# Editing a nanobody against a phage tail assembly protein

Target, a phage tail assembly protein from Pseudomonadota: MNQTHSQQIIAGHITVQLRQATTFNGVLRDSLTLRAPLVRDIRNAQRLTSDETEREMQLFASLAEVSVAELEGMAWRDYRRLQEAYFRLAADDDTGAGPTAPIAATAG

Starting nanobody, numbered sequentially along the chain: QVQLQESGGGLVQAGGSLRLSCAASGSVSIFGRWTWYRQAPGKQREWVATMLNGIVTMYASSVEGRFTLSRDNAKNTVYLQMNSLKPEDTAVYYCNLYDRGRNYWGQGTQVTVSS

The predicted pose of the binder on its target:
Amino acid sequence: MNQTHSQQIIAGHITVQLRQATTFNGVLRDSLTLRAPLVRDIRNAQRLTSDETEREMQLFASLAEVSVAELEGMAWRDYRRLQEAYFRLAADDDTGAGPTAPIAATAG
Amino acid sequence: QVQLQESGGGLVQAGGSLRLSCAASGSVSIFGRWTWYRQAPGKQREWVATMLNGIVTMYASSVEGRFTLSRDNAKNTVYLQMNSLKPEDTAVYYCNLYDRGRNYWGQGTQVTVSS
């Protein structure tokens, strides 16, 4: 497992460690757990008519079982870690070539 | 078969803005992965930004905070809004779509940022 952070996929979930503790569901937490998206989660987020940032936050809120308002209270560095966690959960398998991979793709 | 068409490149002064477009002809699934790359003469192609599943975006550190990747409601066109441009952003910008196991590439659009 190659690092970047102490994120590990366990039973289809990733727990993101927060550098700034944040209140979720009335509890101050130093971590947040995302489940892997189902096809339904992706379809529901894509049906939204709101802008792209709102779609992303709605998707993460669903996967973490928190509210969008609570996500808006996160430090930006921690929110970016949610984005990285999503890519690890949802990236195409053997390509592993999501944005975390240092790839200079050759034009075909 | 999908074909990609980039547009929106041009010459702009440092500090300016450009908006690149990448339009797909043909069917793109909701799971498509859209990526922008750029290549300056004599250099290797560099990753710029990716949108996964049409929703979640990530950016190279060199452009984060300045570039924004978005998608139209028809879900067949992505945009790269480039703000606060620097001469170092000068390159040919290529759009890539990975969808249903296939990679599709545009022919590229030139962006030139003068000081």
């Amino acid at each position: 497992m190659n690092q970047t952070h102490s994120q590990q996929i366990i039973a289809g979930h990733i727990t993101v460690q927060l550098r700034q503790a944040t209140t979720f569901n009335g509890v101050l937490r130093d971590s947040l757990t995302l489940r892997a998206p189902l096809v339904r989660d992706i379809r529901n987020a894509q049906r939204l008519t709101s802008d792209e940032t709102e779609r992303e936050m709605q998707l993460f809120a669903s996967l973490a079982e928190v509210s969008v308002a609570e996500l808006e209270g996160m430090a930006w560095r921690d929110y970016r870690r949610l984005q990285e966690a999503y890519f690890r959960l949802a990236a195409d398998d053997d390509t592993g070539a999501g944005p975390t991979a240092p790839i200079a793709a050759t034009a075909g | 078969q999908v074909q990609l068409q980039e547009s929106g490149g041009g010459l702009v002064q440092a500090g300016g803005s450009l908006r690149l477009s990448c339009a797909a002809s043909g069917s793109v699934s909701i799971f498509g992965r859209w990526t922008w790359y750029r290549q300056a003469p004599g250099k290797q192609r560099e990753w710029v930004a990716t949108m996964l599943n049409g929703i979640v975006t990530m950016y190279a550190s060199s452009v984060e905070g300045r570039f924004t990747l978005s998608r139209d409601n028809a879900k067949n066109t992505v945009y790269l809004q480039m703000n606060s441009l620097k001469p170092e952003d000068t390159a040919v910008y290529y759009c890539n779509l990975y969808d249903r196991g296939r990679n599709y590439w545009g022919q590229g659009t030139q962006v030139t940022v003068s000081s």

Every structure and outcome here was computed, and none was measured in an assay.

## M58F

The binder's Met58, in CDR2, lay against Gln83, Glu84 and Phe87 on a target helix. With phenylalanine there, the complex was predicted to form less readily. The ring kept Gln83 and Phe87 but lost Glu84. Binder Leu52 gained target Ala91, while binder Thr50 and Val56 both came off Phe87, and Val56 off Gln83 too. A rigid ring probably crowded neighbours that flexible methionine had accommodated.

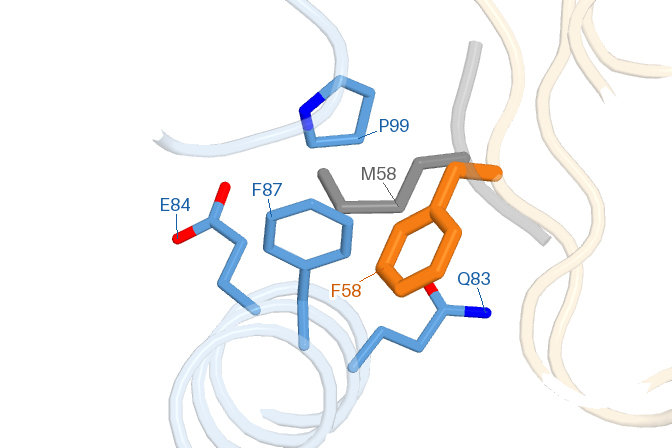
M58F (old side chain gray, new one orange) with target Gln83, Glu84, Phe87 and Pro99 in blue. Only one of the repeated predictions is pictured each time, with dashes for its possible hydrogen bonds; some don't hold up in repeat predictions, and the text doesn't count them.

## V56I

Val56, also in CDR2, sat among the target's Glu56, Phe60, Gln83, Tyr86 and Phe87. The takeaway for isoleucine was that predicted binding deteriorated sharply. No reliable pose emerged, so I can only infer that this largely aromatic pocket lacked room for another carbon.

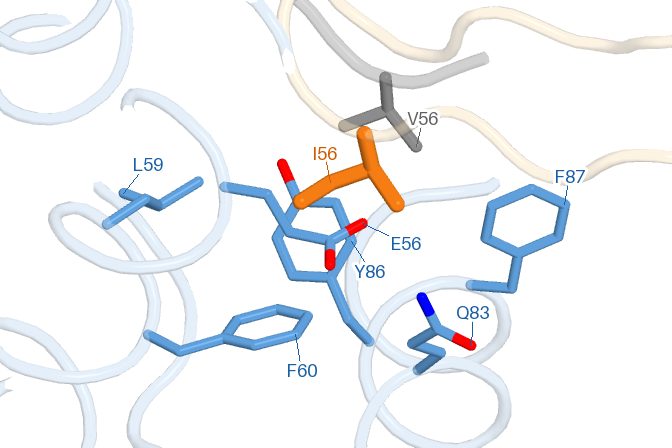
V56I with target Glu56, Leu59, Phe60, Gln83, Tyr86 and Phe87.

## G54S

Gly54 in CDR2 only grazed target Gln46. The predicted call on serine was reduced binding. Its contact with Gln46 was just as marginal, so the contacts offer no explanation. The loop may need a backbone conformation that glycine adopts more easily.

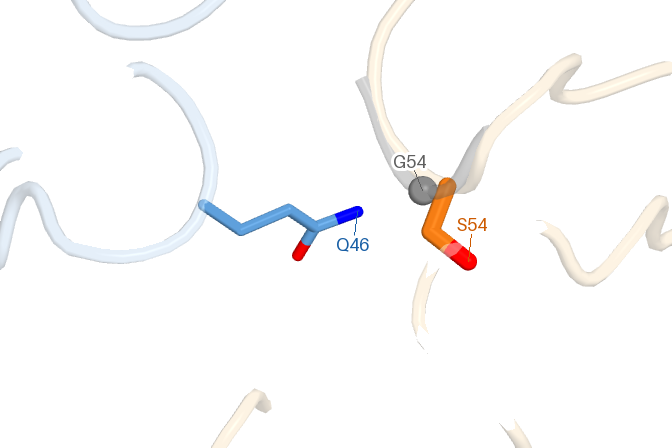
G54S with target Gln46.

## L52F

Leu52 in CDR2 rested on target Tyr86, Phe87 and Ala90. The modelled interaction of the phenylalanine variant lost a great deal of strength against the baseline. It could not be placed on the target with confidence. Both side chains are hydrophobic, so the ring's size and flat shape were the likelier problem.

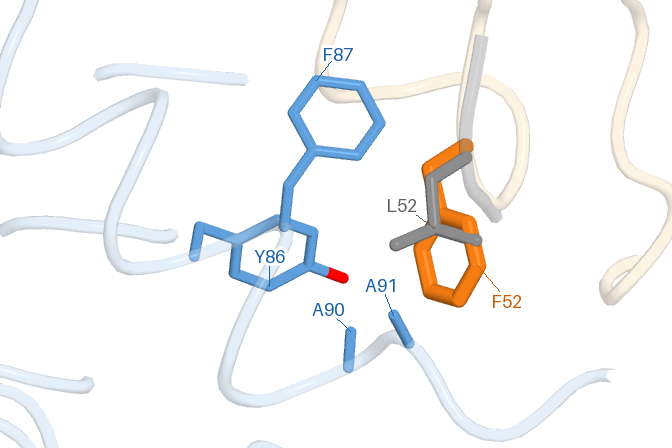
L52F with target Tyr86, Phe87, Ala90 and Ala91.

## F31Y

Phe31 in CDR1 covered the target's Val39 and Ile42. With tyrosine, the binder was predicted to hold the target about as firmly, and the baseline stood. Tyr31 kept Ile42 but not Val39. Binder Arg71 also lost its hydrogen bond to target Gln46, and binder Tyr98 its packing on target Thr95. Keeping an aromatic ring on Ile42 was apparently enough.

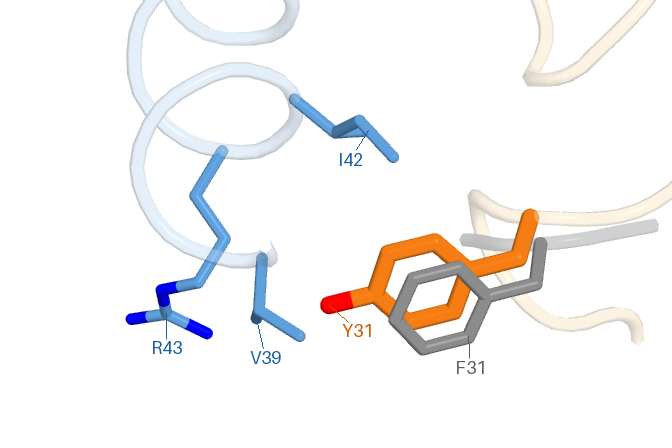
F31Y with target Val39, Ile42 and Arg43.

## R33K

Arg33 in CDR1 hydrogen-bonded to Thr95 in a target loop. With lysine in its place, the complex was expected to form more readily, and R33K entered the baseline. Yet Lys33 found no consistent partner, the pose shifted, and binder Tyr98 left Thr95. The contacts do not explain the gain, though giving up the bulky guanidinium group may have let the binder settle better.

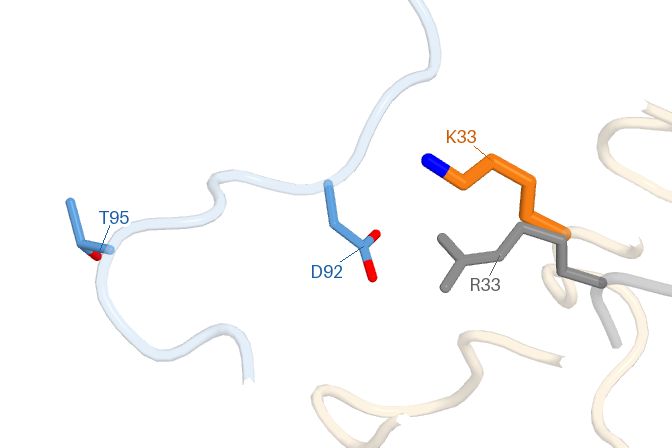
R33K with target Asp92 and Thr95.

## V56T

Threonine replaced the binder's Val56 in the pocket of target Glu56, Phe60, Gln83, Tyr86 and Phe87. Here the takeaway was a steep deterioration in predicted binding, and no trustworthy pose came out. Threonine is nearly valine's shape, which points to the cost of burying a hydroxyl among aromatic rings. Together with the isoleucine result, this suggested a pocket selective for both size and polarity.

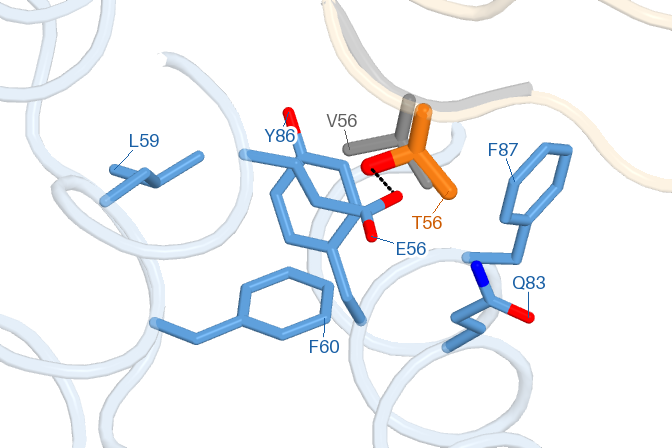
V56T with target Glu56, Leu59, Phe60, Gln83, Tyr86 and Phe87.

## V56I with Lys33 in place

Isoleucine was tried on the Lys33 baseline, where binder Val56 still touched target Glu56, Phe60, Gln83, Tyr86 and Phe87. The predicted call was greatly reduced binding, again without a dependable pose. The change in CDR1 had evidently done nothing to make the larger side chain acceptable.

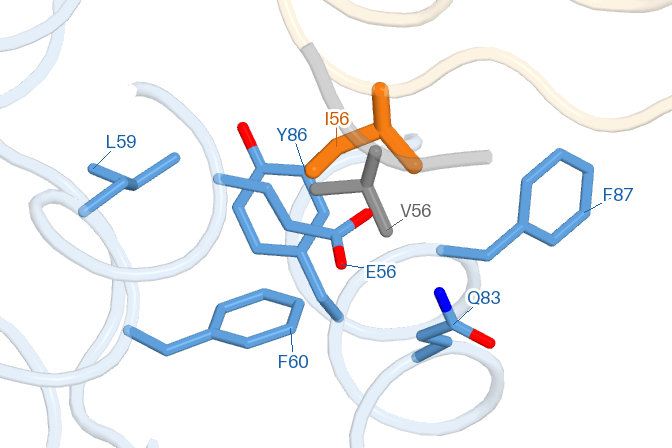
V56I on the Lys33 baseline, with target Glu56, Leu59, Phe60, Gln83, Tyr86 and Phe87.

## I30S

Ile30 in CDR1 leaned on target Arg43 and Gln46 and made a backbone hydrogen bond to Gln46. The serine variant's computed interaction lost strength against the baseline. Ser30 kept that bond and added another to Gln46, but the packing disappeared and the pose moved. A polar bond that competes with water was probably poor compensation for the lost nonpolar surface.

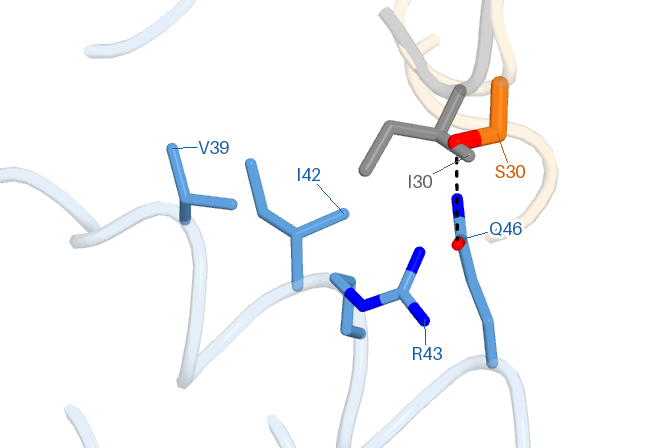
I30S with target Val39, Ile42, Arg43 and Gln46.

## N103L

Asn103 in CDR3 just brushed the target's Pro99 and Thr100. With leucine, the binder held the target less firmly in the prediction. Leu103 made no lasting contact, and the pose changed. Binder Lys33, Tyr37 and Met58 picked up target Thr95, Ile103 and Pro99 respectively, while binder Ile55 lost target Ala45. Contacts gained along the target's C-terminal stretch may have been worth less than a good seat on its helices.

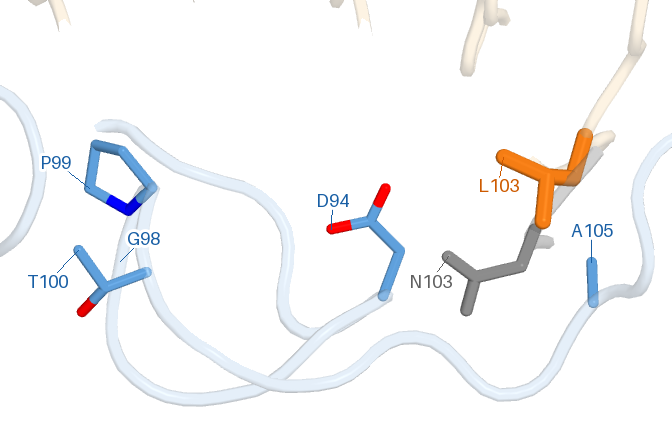
N103L with target Asp94, Gly98, Pro99, Thr100 and Ala105.

## M58W

Tryptophan replaced the binder's Met58, which lay along target Gln83, Glu84 and Phe87. This complex was predicted to form less readily. Trp58 kept those partners and reached target Arg80, and binder Tyr98 regained target Thr95, but the pose shifted. As with phenylalanine, a bulky ring seems to have disturbed the fit, even though it touched more of the target.

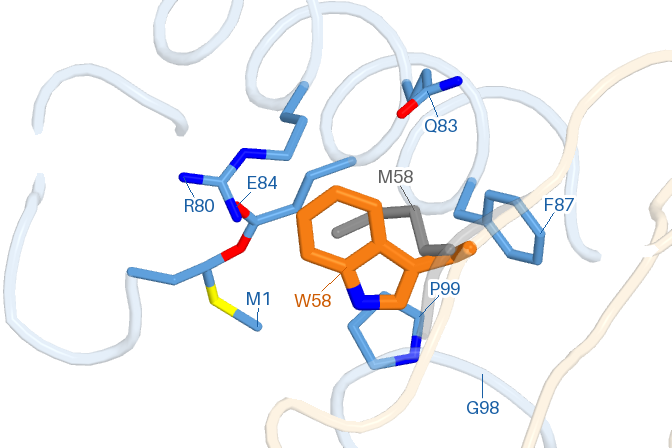
M58W with target Met1, Arg80, Gln83, Glu84, Phe87, Gly98 and Pro99.

## N53H

Asn53 in CDR2 touched target Ile42 and hydrogen-bonded to Tyr86 and, through the backbone, to Gln46. The takeaway for histidine was improved predicted binding, and N53H joined R33K in the baseline. His53 preserved all these contacts and also packed against Tyr86. The imidazole probably helped by supplying a flat surface while remaining a hydrogen-bonding partner.

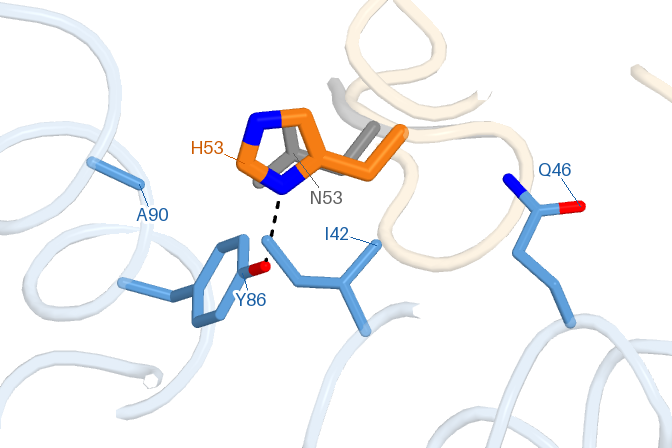
N53H with target Ile42, Gln46, Tyr86 and Ala90.

## V56I with Lys33 and His53 in place

On this baseline, isoleucine again replaced the valine enclosed by target Glu56, Phe60, Gln83, Tyr86 and Phe87. The call was a large reduction in predicted binding, this time with a pose to inspect. Ile56 lost Gln83, and neighbouring binder Thr57 lost its backbone hydrogen bond to target Glu56. New contacts from binder Leu52, Tyr98 and Asn103 to target Ala91, Asp92 and Asp94, respectively, did not compensate. The extra carbon may have levered this part of CDR2 off the target.

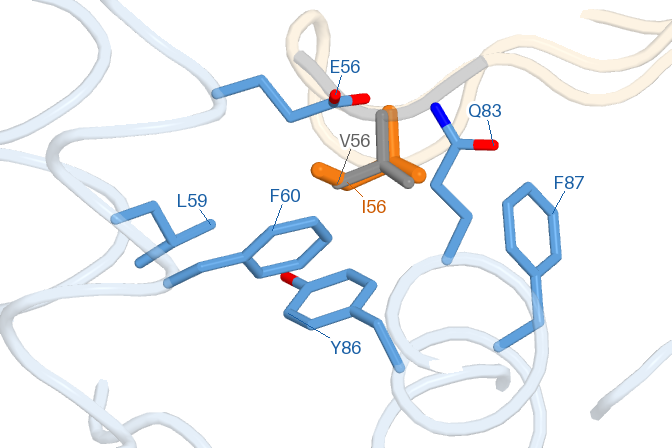
V56I on the Lys33 and His53 baseline, with target Glu56, Leu59, Phe60, Gln83, Tyr86 and Phe87.

## T50A

Thr50 in CDR2 abutted target Phe87. The alanine variant's modelled interaction gained strength over the baseline, so T50A was carried forward too. Ala50 still reached Phe87, while binder Leu52 gained target Ala91 and binder Tyr98 gained packing on target Asp92. A methyl group seemed sufficient here, and trimming the side chain probably let its neighbours move closer.

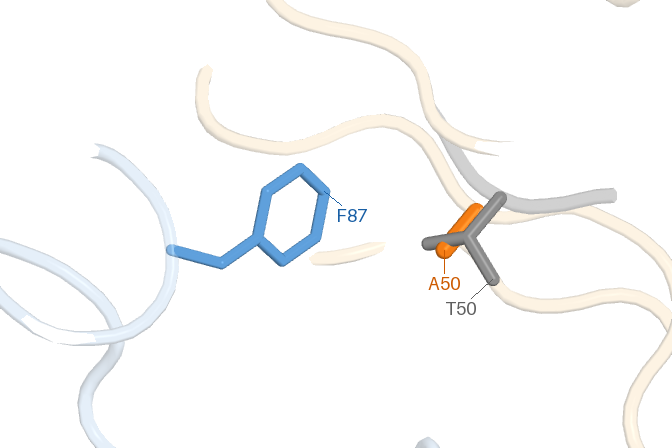
T50A with target Phe87.

## Y98N

Tyr98 in CDR3 lay against Asp92 and Asp94 in the target's acidic loop. With asparagine, the binder was expected to hold the target about as firmly, so the baseline kept tyrosine. Asn98 exchanged the ring's packing for a hydrogen bond to target Asp93. Either the two arrangements were of similar value, or this position contributed little.

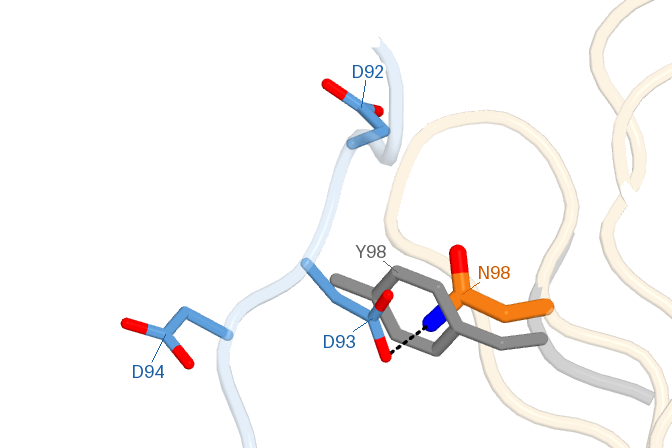
Y98N with target Asp92, Asp93 and Asp94.

## A50Y

Tyrosine replaced the binder's Ala50, whose methyl touched target Phe87. The complex was predicted to form far less readily. Tyr50 still contacted Phe87, but the binder was displaced. Alanine, threonine and tyrosine had fared progressively worse with size, which suggests very little room opposite that ring.

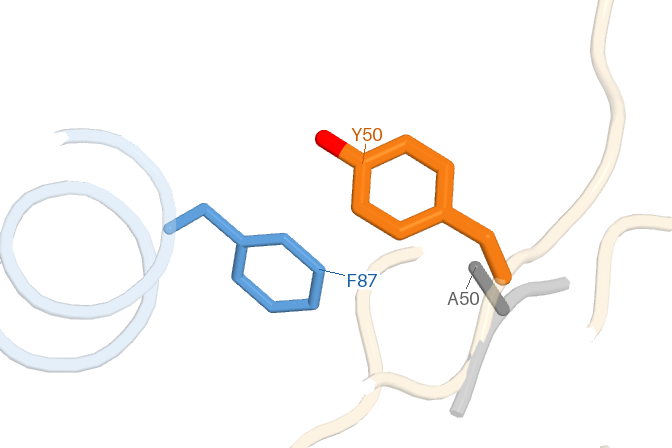
A50Y with target Phe87.

## I55H

Ile55 in CDR2 was nestled among target Ile42, Ala45, Gln46, Arg55, Glu56 and Leu59. The takeaway for histidine was that computed binding deteriorated severely. His55 hydrogen-bonded to Gln46 but packed only on Arg55, and binder Ile30 lost its backbone bond to Gln46. A flat, polar ring apparently could not fill a hollow suited to a branched aliphatic side chain.

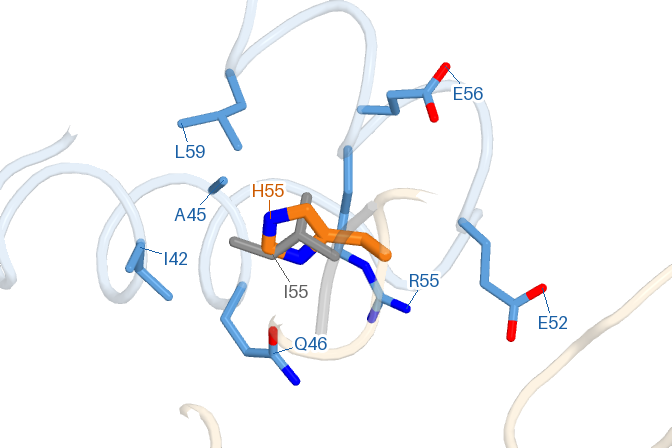
I55H with target Ile42, Ala45, Gln46, Glu52, Arg55, Glu56 and Leu59.

## H53N

This edit restored asparagine at binder position 53, where histidine now packed on target Ile42, Tyr86 and Ala90 and hydrogen-bonded to Gln46 and Tyr86. The predicted call was little change in binding, and His53 stayed. Asn53 kept everything except Ala90, and binder Met58 gained target Pro99. With Ala50 present, asparagine also packed on Tyr86, which may explain why histidine's earlier advantage was no longer evident.

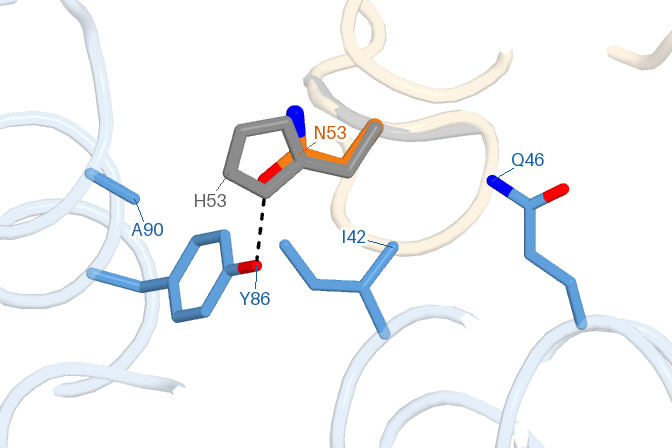
H53N with target Ile42, Gln46, Tyr86 and Ala90.

## H53V

Valine replaced the same histidine, which sat against target Ile42, Tyr86 and Ala90 with hydrogen bonds to Gln46 and Tyr86. This variant's predicted interaction lost much of the baseline's strength, and its placement was too uncertain to interpret. Unlike asparagine and histidine, valine has no side-chain group to bond with Tyr86, and its branch close to the backbone may also have strained the loop.

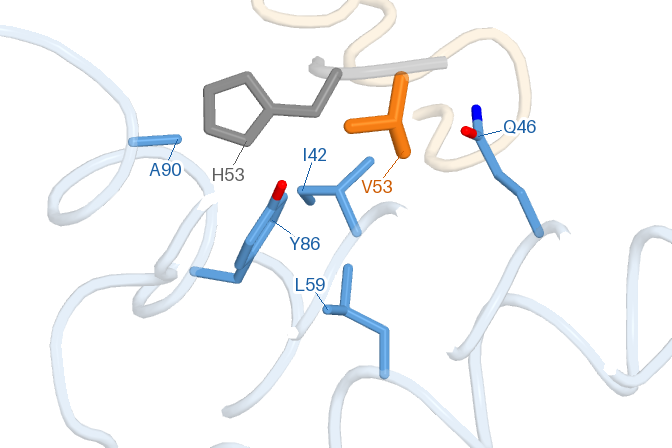
H53V with target Ile42, Gln46, Leu59, Tyr86 and Ala90.

## R33K+T50A+N53H

The best design overall combined these three edits. It was predicted to bind far better than the starting nanobody, and its interface was modelled with confidence.

Final sequence: QVQLQESGGGLVQAGGSLRLSCAASGSVSIFGKWTWYRQAPGKQREWVAAMLHGIVTMYASSVEGRFTLSRDNAKNTVYLQMNSLKPEDTAVYYCNLYDRGRNYWGQGTQVTVSS

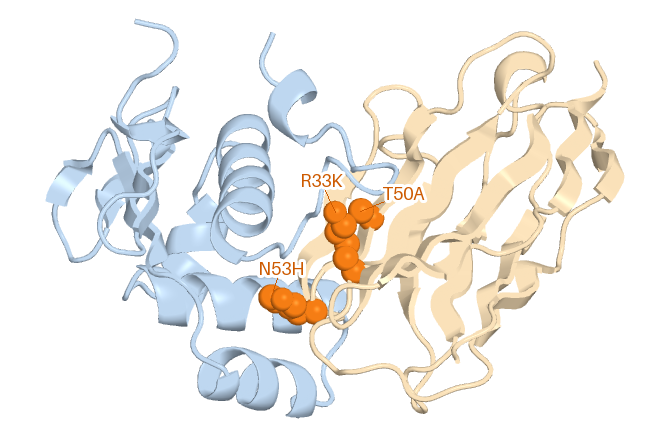
The final complex, with the target pale blue, the binder pale orange and the side chains that differ from the start as orange spheres.

## What this target wants from a binder

The predictions favored a close fit of CDR2 against the target's helices, carried by aliphatic side chains. Binder Ile55 filled the hollow around target Ile42, Ala45 and Leu59, and binder Val56 occupied the pocket of target Phe60, Tyr86 and Phe87, where neither extra bulk nor a hydroxyl was tolerated. Around target Phe87, the preferred binder residues were a small alanine at 50, leucine at 52 and flexible methionine at 58.

Polar groups had specific places. Binder position 53 favored histidine or asparagine, each able to bond with target Tyr86, and glycine was preferred over serine at 54. Backbone hydrogen bonds tied binder residues 30 and 53 to target Gln46, and binder Thr57 to target Glu56 and Gln83.

In CDR1, the predictions favored hydrophobic isoleucine at 30, accepted phenylalanine or tyrosine at 31 over target Ile42, and preferred lysine to arginine at 33 for reasons that remained unclear. In CDR3, position 98 accepted tyrosine or asparagine beside the acidic loop, while 103 did better as asparagine than leucine.

By these predictions, the things to avoid were aromatic rings at binder positions 50, 52 and 58, polar replacements at 30, 55 and 56, and valine at 53. Additional contacts were a poor guide when they came at the expense of the fit on the helices.